# Designing a minibinder for a Lactobacillus glycosyltransferase

The target is beta-1,6-N-acetylglucosaminyltransferase from *Lactobacillus delbrueckii*, possibly just one domain of it: MKHAFLITAHSNWEQLKALLKQIDFPDHDIYVHIDAKAKKYPKAELETVTQYSKVRIYSNFKVYWGGYTQTLAQLQLFKEAFNNGPYDYYHMMSGGIFSWSITKNSIYFLKRTRAKNYRV

The starting design is a 70-residue minibinder: MKRNLRVVRHIELPDGEIREVEARFDGGDLVVRIRDEDGEREYRMGDAVPAREMVAVLRIALEFAKEANQ

Modelled complex:
Amino acid sequence: MKHAFLITAHSNWEQLKALLKQIDFPDHDIYVHIDAKAKKYPKAELETVTQYSKVRIYSNFKVYWGGYTQTLAQLQLFKEAFNNGPYDYYHMMSGGIFSWSITKNSIYFLKRTRAKNYRV
Amino acid sequence: MKRNLRVVRHIELPDGEIREVEARFDGGDLVVRIRDEDGEREYRMGDAVPAREMVAVLRIALEFAKEANQ
Repeated sequence: MKHAFLITAHSNWEQLKALLKQIDFPDHDIYVHIDAKAKKYPKAELETVTQYSKVRIYSNFKVYWGGYTQTLAQLQLFKEAFNNGPYDYYHMMSGGIFSWSITKNSIYFLKRTRAKNYRV
Repeated sequence: MKRNLRVVRHIELPDGEIREVEARFDGGDLVVRIRDEDGEREYRMGDAVPAREMVAVLRIALEFAKEANQ
């Protein structure tokens, strides 16, 4: 089954690299939106940190916390994933303190997914 | 800030069926609940969302963000 991971980020690039490594798996594709306010980020490292998963990066607009633009970033990533699909599952993830809590839960879920077939 | 914000909509999915879709914060996480005749399911950030339901999840997340910014 194919999974698309739709990840927004604005800082903490080492944590982002760690996340990409943890979700790296055959049939996992990764779509990252980097907040344009970040101006510089380690694009080459992010694109090559995975062994199996393809990483696609977009940094076309600024994102402000708690708002509409964070949802727009996820929507853009979904549109890109849909156009490159099909995928069976989509995962929405974001950076920041809340993202870390969600990311840990997602990693746990993915480990269970690799061990089981899902009914859809 | 509306910390108890809860947004509920009835959303038609691509299969033509209408779902009750809710977005709320729960313990600082955005939670989306989808209910139909066969039951309900909840999605948190990072959970695997089946492709057939992703449009509903994104639409309710957008509606929630609009309400949260008022």

The site combines a target strand, Y89 to S94, with a helical surface that includes target Y68, T71, Q74 and F78. Initially, binder G46 and V49 form backbone hydrogen bonds with that strand, while M54, L58, L62 and K66 on the binder's helix rest against the helical surface.

Every structure and outcome here is computed, so anything said about binding is a prediction rather than a measurement. Each variant is built from and compared with the working design, the best so far. Substitutions are always in the binder.

## 1. R9E

What does reversing a charge do at R9, a first-strand residue with no consistent target contact?

Prediction: The variant scores far below the starting design and cannot be placed reliably on the target. The contacts do not explain why.

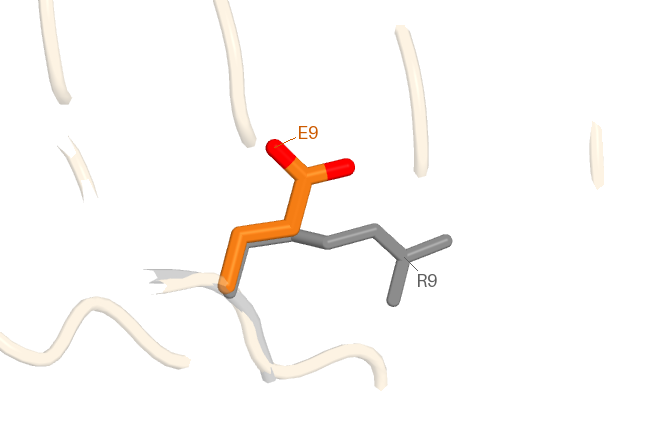
R9E overlaid on the earlier pose, old side chain gray and new orange, with target residues (blue in other close-ups) too distant to draw. Each close-up shows one of several predicted models, with close polar atoms joined by dashes; the text follows the consensus of the predictions, so the two can differ.

## 2. A61V

Binder A61, in the helix, grazes target T71. How does valine fare there?

Prediction: It scores far below the working design, with no dependable pose. Valine branches close to the backbone, which may suit this helical position poorly.

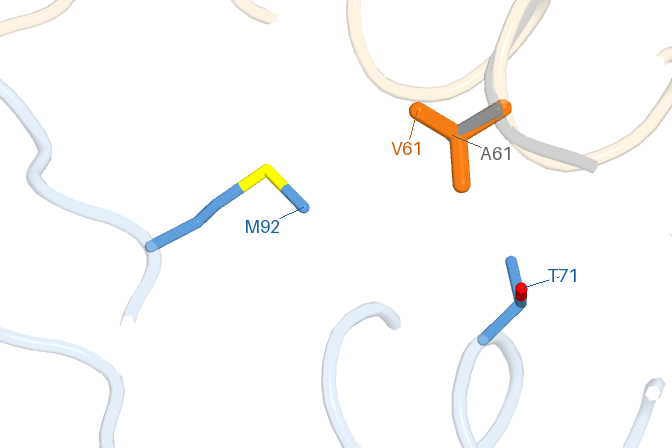
A61V overlaid on the earlier pose, with target T71 and M92.

## 3. N69S

Near the helix's end, binder N69 brushes target G66, G67 and Y68. What if it shortens to serine?

Prediction: N69S scores above the working design and is kept. The binder shifts, and serine lightly touches only target G66. A smaller polar group may fit more easily beside this loop.

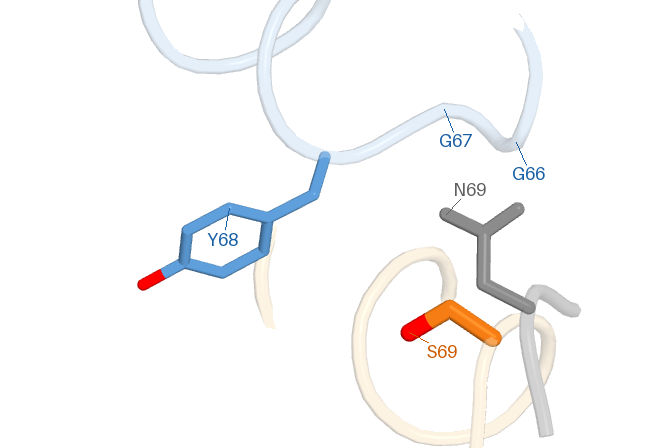
N69S beside target G66, G67 and Y68.

## 4. A61M

Binder A61 still skims target T71. What happens with methionine?

Prediction: This variant scores above the working design and replaces it. The pose adjusts, and M61 meets target M92. Unbranched and flexible, methionine probably reaches the target without valine's crowding near the helix backbone.

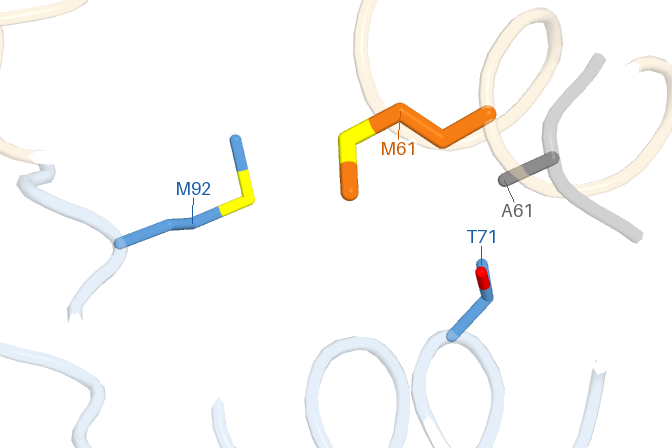
A61M with target T71 and M92.

## 5. L58Y

Binder L58 rests against target Q74 and F78. How does tyrosine suit this helix position?

Prediction: It scores far below the working design. Y58 contacts target L75 and F78, but the binder moves and its V55 loses target F78. The rigid ring may be too bulky between the helices.

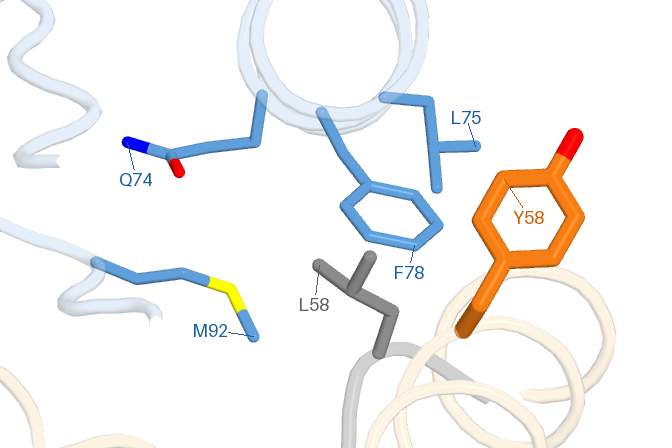
L58Y among target Q74, L75, F78 and M92.

## 6. R41A+L62I

Binder R41, in the fourth strand, has no lasting target contact, while helix residue L62 leans on target Y68 and T71. What if they become alanine and isoleucine?

Prediction: The pair scores far below the working design, leaving the binder's placement uncertain. Either the lost charge or isoleucine's branching near the backbone could be responsible.

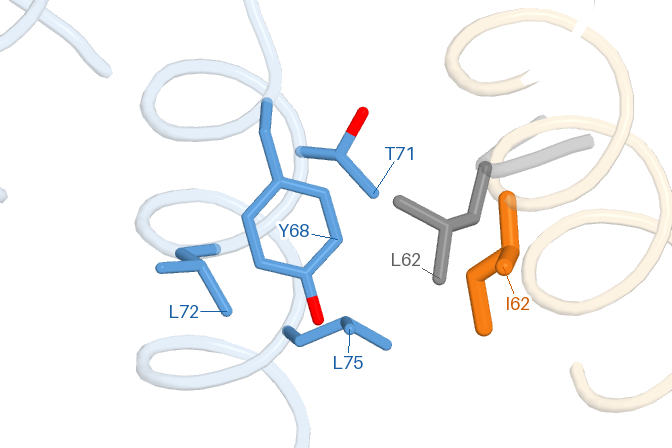
L62I with target Y68, T71, L72 and L75.

## 7. A48I

On the binder's fifth strand, which pairs with the target, A48 sits against target Y89. What does isoleucine do here?

Prediction: A48I scores far below the working design, and no reliable complex emerges. There may be room for only a small side chain.

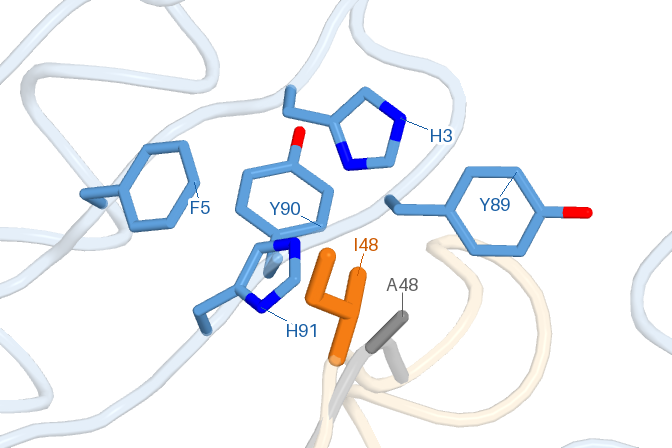
A48I overlaid on the earlier pose, with target H3, F5, Y89, Y90 and H91.

## 8. D47L+L58F

Binder D47, on the pairing strand, lightly touches target Y90, H91 and L110, and binder L58 contacts target Q74 and F78. How do leucine and phenylalanine compare?

Prediction: Together they score far below the working design. L47 makes only glancing contacts, while F58 meets target L75, F78 and K79. The shifted binder gains packing through A48, but loses contacts including its G46 hydrogen bond to target H91. As with L58Y, binder V55 leaves target F78, which casts suspicion on the ring without clearing D47L.

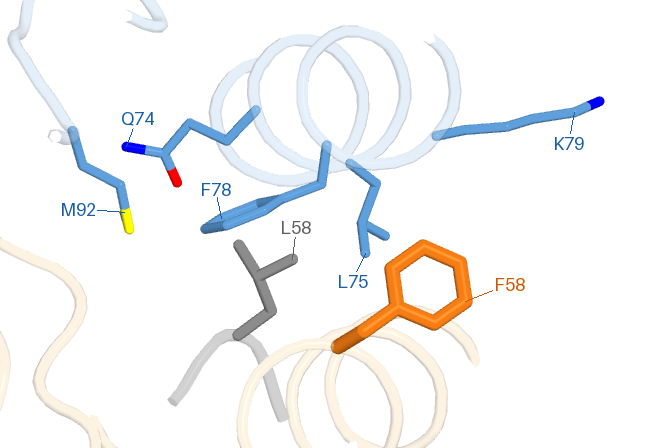
L58F among target Q74, L75, F78, K79 and M92.

## 9. V55Y

Binder V55 lies in the helix against target F78. What follows from making it tyrosine?

Prediction: The variant scores above the working design, so V55Y carries forward. Y55 has no consistent target partner in this model, leaving the gain unexplained by contacts.

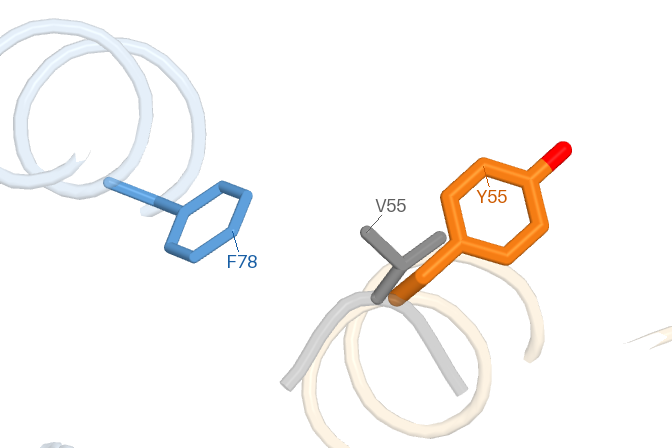
V55Y with target F78.

## 10. V21A+M54A

Binder V21, in the second strand, makes no regular target contact, whereas helix residue M54 presses against target F78, Y90 and M92. What if both become alanine?

Prediction: The pair scores above the working design, and both are kept. A54 nestles against target F78, F82 and Y90. As the binder resettles, its G28 backbone hydrogen-bonds to target Q70 and its M45 reaches target Q74 and S94. In exchange, binder G46, A51 and M61 lose their respective contacts with target H91, Y90 and M92. Less bulk at 54 plausibly lets the helix seat differently, though neither substitution is tested alone.

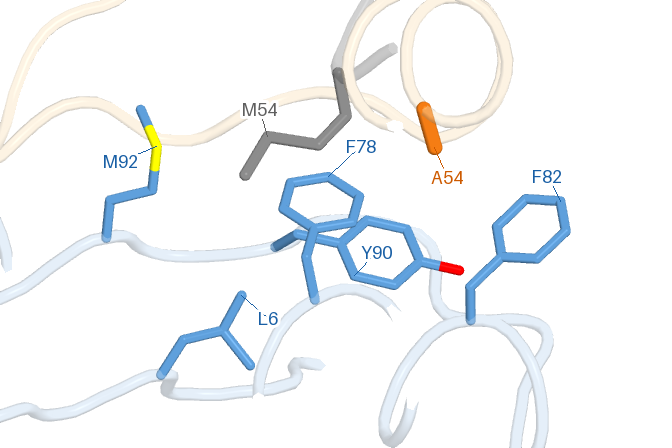
M54A among target L6, F78, F82, Y90 and M92.

## 11. A54W

Binder A54 now faces the aromatic target residues F78, F82 and Y90. How does tryptophan fare among them?

Prediction: It scores far below the working design, without a trustworthy pose. Aromatic rings can pack well together, but this cluster probably lacks space for one so large.

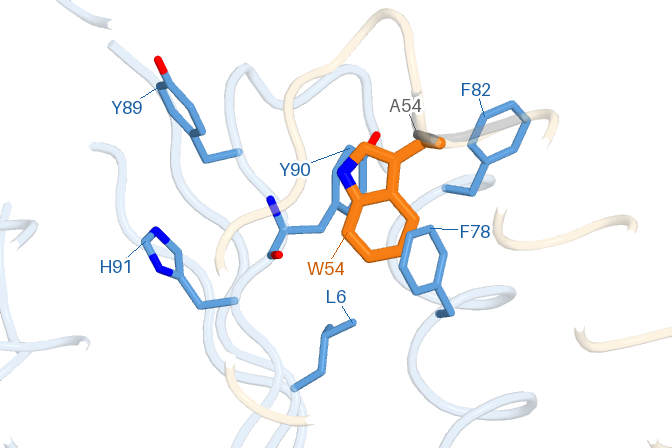
A54W overlaid on the earlier pose, with target residues including F78, F82 and Y90.

## 12. A68S

Late in the helix, binder A68 rests on target Y68. Does adding serine's hydroxyl matter?

Prediction: The variant scores about level with the working design, which keeps alanine. Serine makes the same contact, suggesting that either small side chain fits.

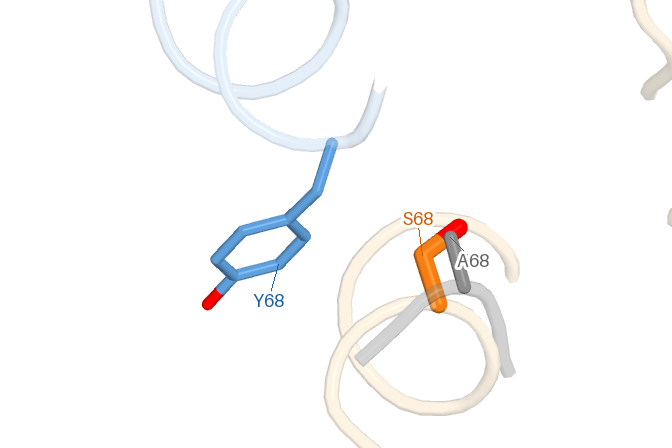
A68S beside target Y68.

## 13. V49Y

On the pairing strand, binder V49 contacts target F78 and M92 and shares a backbone hydrogen bond with target Y90. What does tyrosine change?

Prediction: V49Y scores far below the working design. The hydrogen bond survives, but the side chain now lies against target Y90 and M92, leaving F78. Binder M45 also loses target Q74, and binder Y55 loses a contact it has by now made with target F82. The ring seems to disturb packing that compact valine supports.

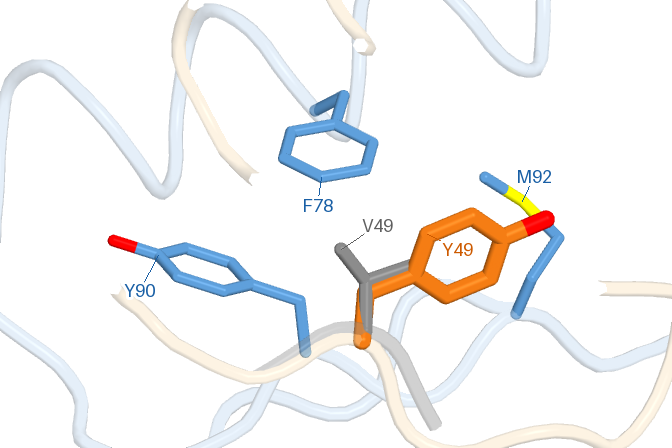
V49Y with target F78, Y90 and M92.

## 14. G46A

Binder G46 begins the pairing strand, its backbone hydrogen-bonded to target M92 and S106. What is the effect of alanine's added methyl group?

Prediction: The result scores far below the working design. The bond to target M92 remains, but that to S106 goes. The binder shifts, separating its G28 from target Q70 and its V49 from target F78. Glycine's small size or backbone freedom is probably needed here.

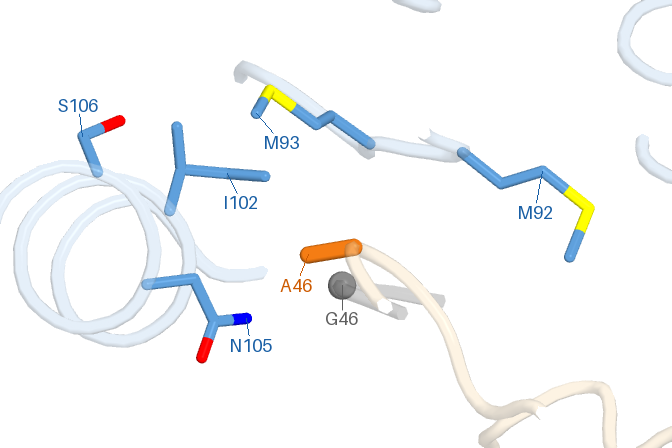
G46A among target M92, M93, I102, N105 and S106.

## 15. M61A

Binder M61 now lies against target Q74 and L75. What happens when it returns to alanine?

Prediction: This variant scores far below the working design. A61 merely grazes target T71. Some earlier contacts return as the pose changes, but binder G28 loses target Q70, and binder M45 loses target Q74 and S94. Methionine's reach likely helps hold the newer arrangement.

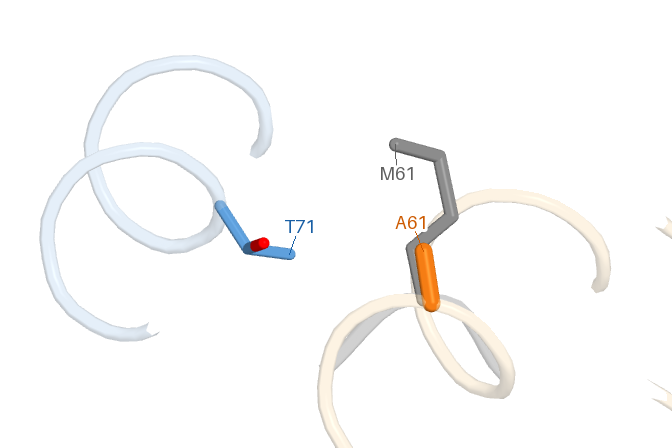
M61A with target T71, the old binder overlaid on the new pose.

## 16. V49T

Binder V49 still contacts target F78 and M92 and pairs with target Y90. How does similarly shaped threonine compare?

Prediction: It scores far below the working design. The binder adopts a different pose, where T49 has no persistent target contact. Threonine swaps a methyl for a hydroxyl, which is probably costly to bury. Together with V49Y, this suggests the position needs both compactness and nonpolar character.

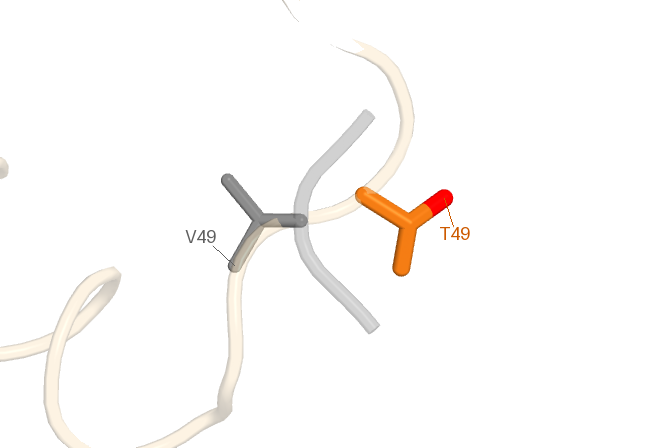
V49T, the old binder overlaid on the new pose, with no target residue near enough to draw.

## What this target wants

The best design combines V21A+M54A+V55Y+A61M+N69S. It scores far above the start, and its interface is predicted with confidence.

Its sequence is: MKRNLRVVRHIELPDGEIREAEARFDGGDLVVRIRDEDGEREYRMGDAVPAREAYAVLRIMLEFAKEASQ

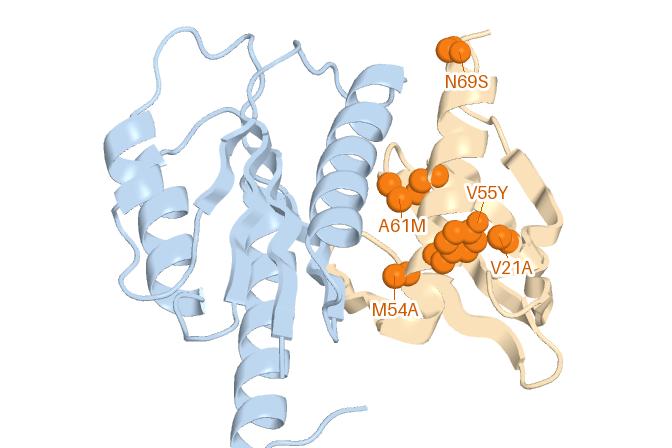
The final complex, target pale blue and binder pale orange, with side chains changed from the start as orange spheres.

The predictions favor backbone pairing, with binder G46 and D47 bonded to target M92, binder V49 to target Y90, and binder A51 to target D88. Just before this stretch, binder M45 spreads across target Q74 and M92 to S94. Along it, the preferred side chains are small: glycine at 46, alanine at 48 and nonpolar valine at 49.

On the binder's helix, the models favor leucine at 58 against target F78, K79 and F82, and long, flexible methionine at 61 against target Q74 and L75. Alanine at 54, introduced alongside V21A, fits the target's aromatic cluster. Tyrosine at 55 and serine at 69 also help, for less certain reasons, while 68 accepts alanine or serine.

For predicted binding, avoid added bulk at binder positions 46 and 48, aromatic rings at 49, 54 and 58, a polar group at 49, and short side chains at 61.